# Side-chain replacements in a minibinder against a bacterial cupin

The target was a bacterial cupin type-2 domain-containing protein. Its binding site was a largely hydrophobic face of β-strands, bordered by loops.

Target sequence: MNNIFAKLPSQAQSSELINNLLQTRHFSLKRIISTGQATPDGEWYNQEEDEWCILLTGSAALRFEGQSELIELKPGDHIHIPAHKRHQVAWTKLGEPSVWLALHYHAD

The starting minibinder had 72 residues, arranged as two helices joined by a loop.

Starting sequence: SIPKDLEELILLLMNYAMVLVSIYRSYGPRIVDPEKWTDDQKKKADDAWKVIEAISDKIAAKEAELAAKAAQ

Computed backbone of the complex, before any changes:
Amino acid sequence: MNNIFAKLPSQAQSSELINNLLQTRHFSLKRIISTGQATPDGEWYNQEEDEWCILLTGSAALRFEGQSELIELKPGDHIHIPAHKRHQVAWTKLGEPSVWLALHYHAD
Amino acid sequence: SIPKDLEELILLLMNYAMVLVSIYRSYGPRIVDPEKWTDDQKKKADDAWKVIEAISDKIAAKEAELAAKAAQ
């Protein structure tokens, strides 16, 4: 990929767009594009990998199981999500794409 | 758990990803319109990305070394 902001969607998508930018055995670096998606009620991500992600443009909020307050992200905000920490995407901005850089890696 | 020097390379890559993002954010509202970036902006972003690629290559090389040792 020649530019992380290339080929952004002009319309909302039914699911997030994910591009694998770099990959080794122990990590992947991905671009994720959200256009208003949220994790369905009652569903949780529960990943085998650690995740570090950073928001480049747009806005979003995450929800962690057992925490009542959302974690809102603005451009430049980043967060580490430990392996097996259950979380949701509570919302992502409508009306423009939100662009993320996500690093998934195996610590053990 | 992974070897410490491999973990350090992954953390270094993460740190340079933050550097790349800070470069992008300095471009202001035209961040999503790379066709309008100046030549200097394009080069700076490309150079930062090449550092990230080089770290990824070092990670892959270390993984291959470890796999070869495990096969002995």
């Amino acid at each position: 990929m020649n530019n992380i902001f290339a080929k952004l969607p002009s319309q909302a998508q039914s699911s997030e767009l994910i591009n694998n930018l770099l990959q080794t055995r122990h990590f992947s670096l991905k671009r994720i594009i959200s256009t208003g998606q949220a994790t369905p009620d009652g569903e949780w991500y529960n990943q085998e990998e650690d995740e570090w992600c950073i928001l480049l443009t747009g806005s979003a909020a995450l929800r962690f199981e057992g925490q009542s307050e959302l974690i809102e992200l603005k451009p430049g905000d980043h967060i580490h999500i430990p392996a097996h920490k259950r979380h949701q995407v509570a919302w992502t901005k409508l009306g423009e794409p939100s662009v993320w850089l996500a690093l998934h890696y195996h610590a053990d | 758990s992974i070897p410490k020097d491999l973990e350090e390379l992954i953390l270094l890559l993460m740190n340079y990803a933050m550097v790349l993002v800070s470069i992008y954010r300095s471009y202001g509202p035209r961040i999503v319109d790379p066709e309008k970036w100046t030549d200097d902006q394009k080069k700076k972003a490309d150079d930062a990305w090449k550092v990230i690629e080089a770290i990824s290559d070092k990670i892959a090389a270390k993984e291959a070394e470890l796999a070869a040792k495990a096969a002995q």

All structures and outcomes came from computational prediction of the interface, and none was confirmed by experiment. Each design was made from the best one so far, called the parent, and compared with it. Residues belong to the binder unless identified as the target's.

## Design 1: I31→L and A60→Q

Loop residue I31 rested on target F5, while A60 in helix 2 grazed target T24. Replacing both was predicted to be severely damaging. No reliable binding pose emerged, so neither replacement could be singled out, and the starting design remained the parent.

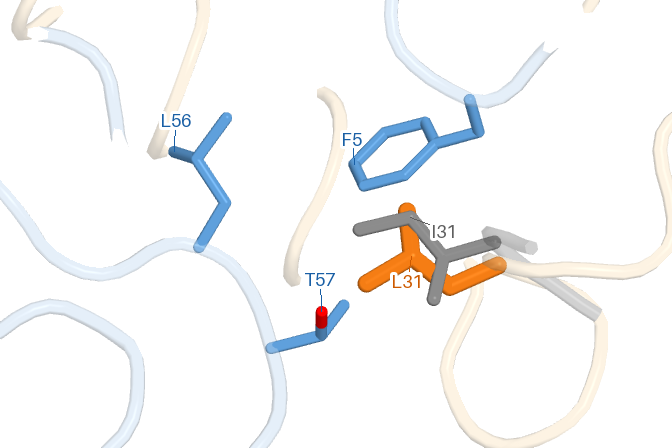
I31→L near target F5, L56 and T57, with the old side chain in gray, the new one in orange and target residues in blue. Dashes in these pictures mark polar contacts in a single prediction; the text goes by what most predictions agree on, which may be fewer bonds.

## Design 2: M14→K

In helix 1, M14 lay against target W52, L103 and Y105. With lysine there, predicted binding was improved, and this design became the parent. K14 still met target W52 and L103 but left target Y105, and L13 lost target L103. Lysine's methylene groups may have preserved the useful packing while its charged tip reached water.

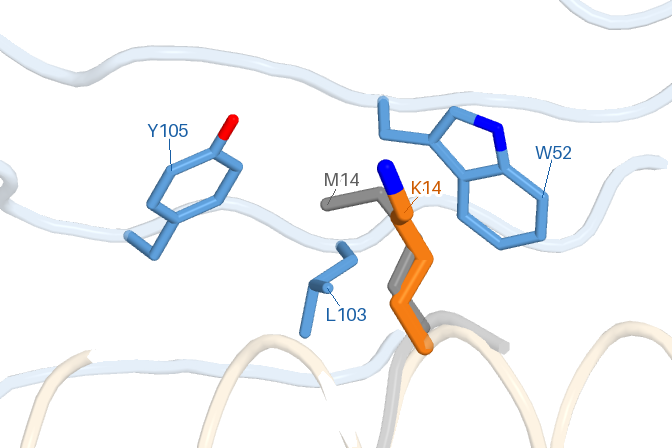
M14→K beside target W52, L103 and Y105.

## Design 3: K14→V

K14, in contact with target W52 and L103, was replaced by valine. The result was a far poorer predicted binder and was discarded. It could not be placed on the target with confidence. Short, β-branched valine probably lacked the reach of lysine or methionine, and it is also less suited to a helix.

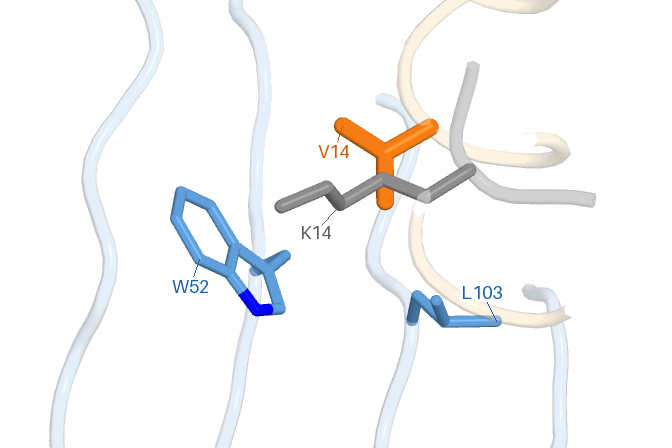
K14→V beside target W52 and L103.

## Design 4: I59→P and E63→D

In helix 2, I59 touched target T24 and F27. E63 hydrogen-bonded to target T24 and H26 and to the target backbone at R25 and H26. The two replacements were expected to reduce affinity greatly and were not kept. Neither new residue held a lasting contact, and the binder shifted, bringing L6 and L9 onto target F27. Proline may have distorted the helix, and aspartate may have fallen short of its partners.

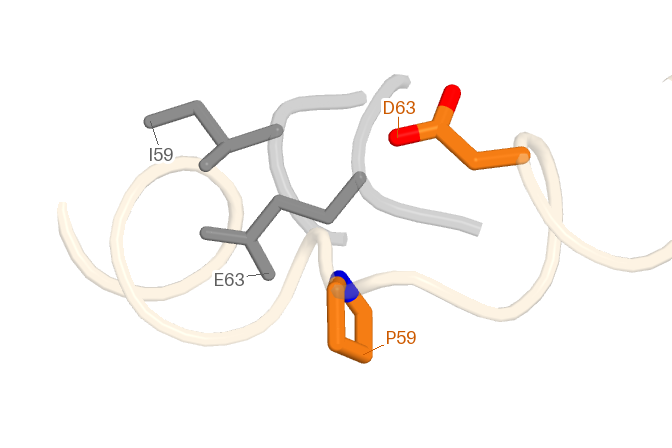
I59→P and E63→D, with the old binder superimposed on the new pose.

## Design 5: E63→K

Here only E63, the hydrogen-bonding partner of target T24, R25 and H26, was replaced. Predicted binding was sharply reduced, and the parent stood. No dependable pose was found. Lysine cannot accept hydrogen bonds as a carboxylate does, and its positive charge may have been repelled by target R25.

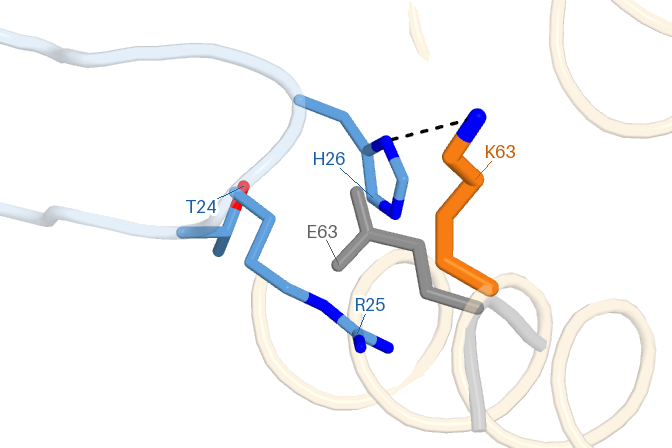
E63→K beside target T24, R25 and H26.

## Design 6: S56→I

S56 in helix 2 sat against target L22 and F27. Isoleucine was predicted to be highly damaging, so serine stayed. The complex had no well-defined arrangement. Although the neighbors were hydrophobic, there was probably too little room for a larger, branched side chain.

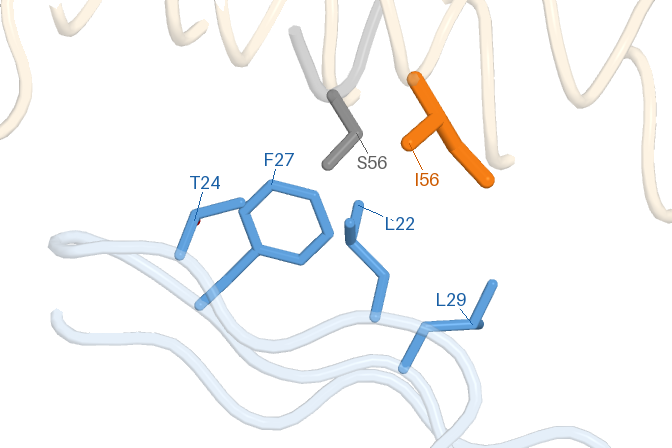
S56→I among target L22, T24, F27 and L29.

## Design 7: L20→V and R30→K

L20 in helix 1 only brushed target I4, and loop residue R30 had no consistent partner. The pair of replacements was predicted to be advantageous and was carried forward. Neither new residue engaged the target steadily, and W49 in helix 2 lost target L22. The contacts did not explain the gain.

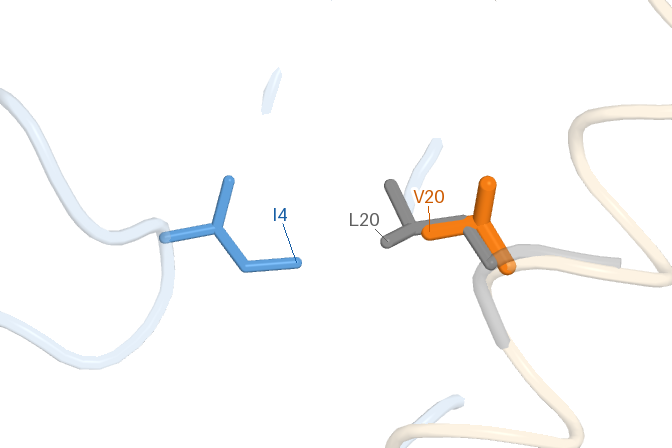
L20→V near target I4.

## Design 8: I10→M, I31→F and P34→S

I10 in helix 1 touched target Y105. In the loop, I31 met target F5 and T57, and P34 met target N3 and F5. This design was a much poorer predicted binder and was dropped.

M10 retained target Y105, but F31 kept only target F5, and S34 exchanged proline's packing for a hydrogen bond to target N3. Nearby, V32 moved from target L8 to target F5, and W37 lost target N3. A disturbed loop fit was a plausible cause, although no individual replacement could be blamed.

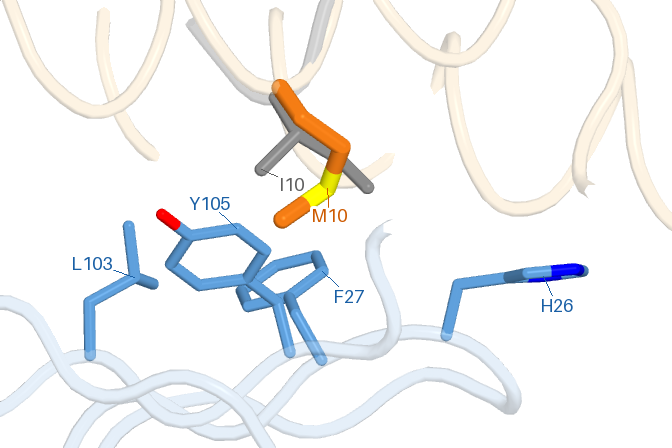
I10→M near target H26, F27, L103 and Y105.

## Design 9: P3→K and K14→M

P3, early in helix 1, made no persistent contact, while K14 leaned on target W52 and L103. Predicted binding was reduced, and the parent was retained. K3 skimmed target A107 and D108, M14 regained target Y105, and I2 lost target H106 and A107. The result agreed with the preference for lysine in design 2, though P3→K may also have contributed.

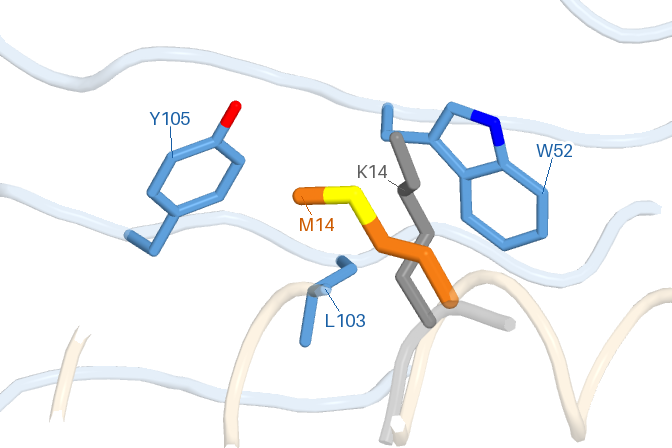
K14→M beside target W52, L103 and Y105.

## Design 10: P3→K, K14→M and D33→S

The same two replacements were joined by one at loop residue D33, which had no regular contact with the target. The combination was expected to reduce affinity greatly and was rejected. K3 packed against target A107 and formed a salt bridge with target D108, M14 packed as before, and S33 remained unengaged.

Only D33→S distinguished this design from design 9, implicating it in the further decline despite the new salt bridge. Aspartate may have helped to hold the binder's own loop in shape.

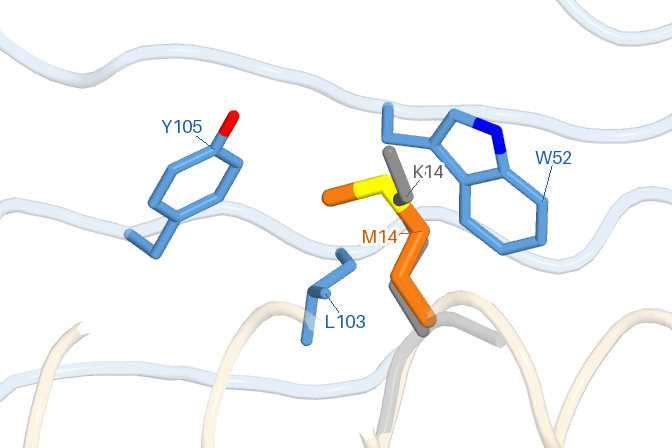
K14→M with target W52, L103 and Y105 alongside.

## Design 11: Y24→L and I31→K

Y24 in helix 1 covered target I4 and F5, and I31 lay on target F5 and T57. Replacing them was predicted to be very damaging, and both original residues were kept. No credible pose resulted. Removing an aromatic ring, bringing a charge to a hydrophobic patch, or both could have been responsible.

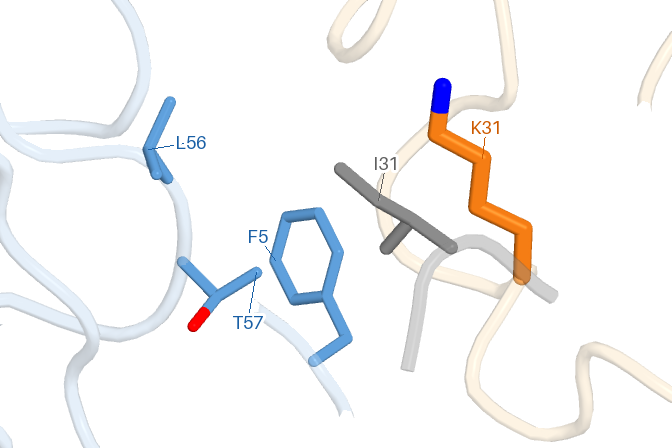
I31→K near target F5, L56 and T57, with the variant superimposed on the earlier design's pose.

## Design 12: K42→N

K42 in helix 2 had no stable partner on the target. Asparagine was predicted to be tolerated, with essentially no change, and the parent stayed in place. N42 likewise made no steady contact, as might be expected for a position outside the main interface.

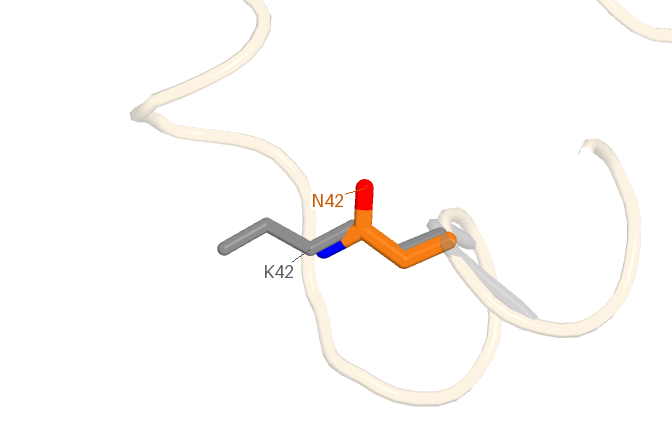
K42→N, with no target residue close enough to be shown.

## Design 13: S1→R and K14→F

The N-terminal S1 touched target D108, and K14 contacted target W52 and L103. Predicted binding was greatly reduced, so neither replacement was adopted. R1 only grazed target A107 and D108, F14 kept target W52 but lost target L103, and I2 left target H106. A rigid ring may have fitted less well than a flexible chain at position 14, but its effect could not be separated from that of S1→R.

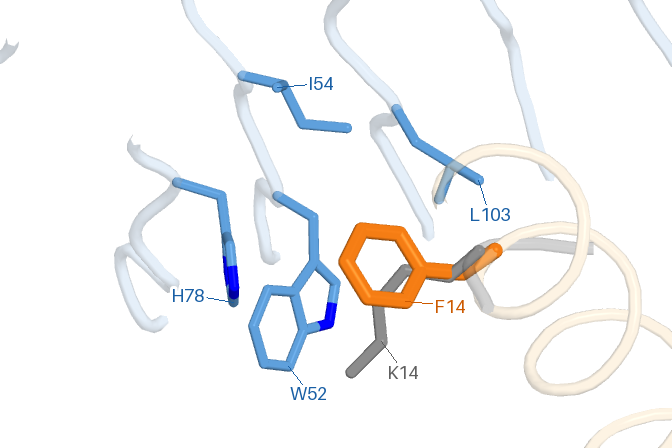
K14→F among target W52, I54, H78 and L103.

## Design 14: P3→K, P29→G and K42→N

P3, loop residue P29 and K42 all lacked sustained contact with the target. Replacing them together was expected to enhance affinity, and this design became the parent.

The new residues made only glancing contacts: K3 with target A107, G29 with target E96 and N42 with target N3. The binder as a whole shifted, however. L6 moved from target H26 to target F27 and Y105, L9 gained target F27, and I2 left target H106 and A107. Removing the prolines may have let helix 1 settle onto the aromatic residues, although the individual contributions were unresolved.

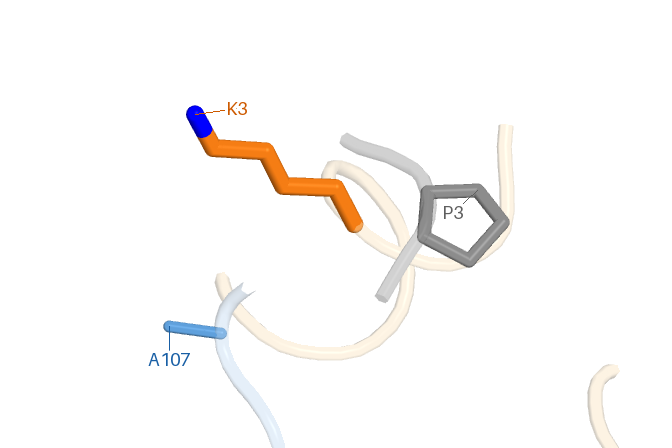
P3→K near target A107, with the old binder superimposed on the new pose.

## Design 15: A17→L

A17 in helix 1 rested against target I54. The leucine design was a poorer predicted binder and was set aside. L17 reached target L29 and W52 instead, and the pose shifted, returning L6 to target H26 at the expense of target F27 and Y105. The added bulk probably pushed the helix out of its favored position.

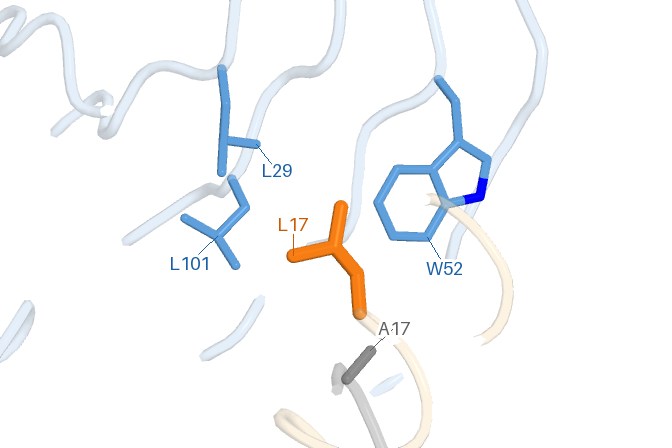
A17→L near target L29, W52 and L101, with the old binder superimposed on the new pose.

## Design 16: L6→H and E63→S

L6 lay against target F27 and Y105, while E63 hydrogen-bonded to target T24, R25 and H26. These replacements were predicted to be strongly damaging and were not retained. H6 touched target H26 and Y105, and S63 held only target H26. I59 also lost target T24, and Y24 lost a hydrogen bond to target E96. Both poorer hydrophobic packing and a diminished polar network could have contributed.

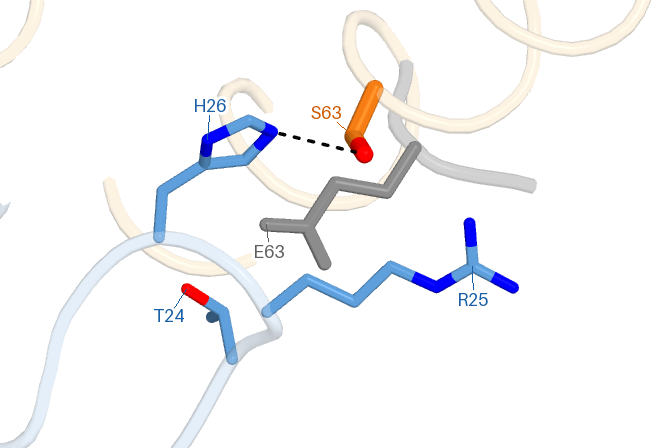
E63→S beside target T24, R25 and H26.

## Design 17: V20→Y, W37→K and E63→D

In the parent, V20 touched target I4 and F5, loop residue W37 covered target N3 and F5, and E63 engaged target T24, R25 and H26. Predicted binding was reduced, and the parent was kept.

Y20 added packing with target N3 and a hydrogen bond to the backbone of target I4. K37, however, scarcely reached target N2 and N3, and D63 bonded to target H26 and the target's R25 backbone but lost target T24. Those losses may have outweighed any benefit from tyrosine.

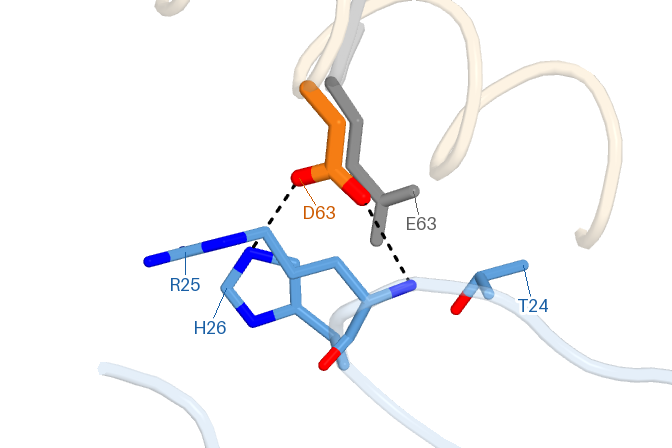
E63→D beside target T24, R25 and H26.

## The best design: P3→K, M14→K, L20→V, P29→G, R30→K and K42→N

Design 14 was the best overall. It was a far better predicted binder than the starting design, and its interface was modelled with confidence.

Final sequence: SIKKDLEELILLLKNYAMVVVSIYRSYGGKIVDPEKWTDDQNKKADDAWKVIEAISDKIAAKEAELAAKAAQ

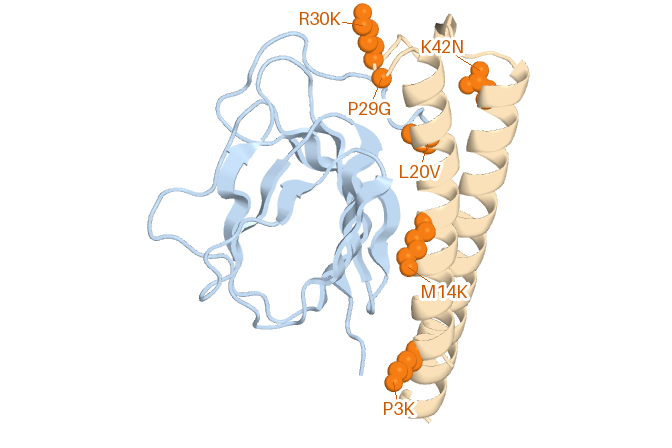
The final complex, with the target in pale blue, the binder in pale orange and side chains that differ from the start as orange spheres.

## What the target wants from a binder

The predictions favored a hydrophobic face on helix 1, with L6, L9, I10 and L13 covering target F27, L29, W52, L103 and Y105. Flexible lysine was the best residue tried at position 14, ending up against target W52 and H78. Small side chains were preferred at positions 17 and 56, facing target I54 and F27 respectively.

At one edge of the site, the favored design placed nonpolar V20, I31, P34 and W37 around target F5, with hydrogen bonds from Y24 to target E96 and from R25 to the backbone of target P75. Along helix 2, W49 and I59 supplied hydrophobic packing, and E63 bonded to target T24, R25 and H26. Every design without that glutamate was a poorer predicted binder, although only lysine was tried alone.

The predictions argued against extra bulk at 17 or 56, valine at 14, a positive charge at 63 and serine in place of D33. Less directly, they disfavored proline within helix 2 and disruption of the loop's hydrophobic contacts. Apart from M14→K, the predicted gains came from combined replacements at the margins of the interface that left its main side chains intact.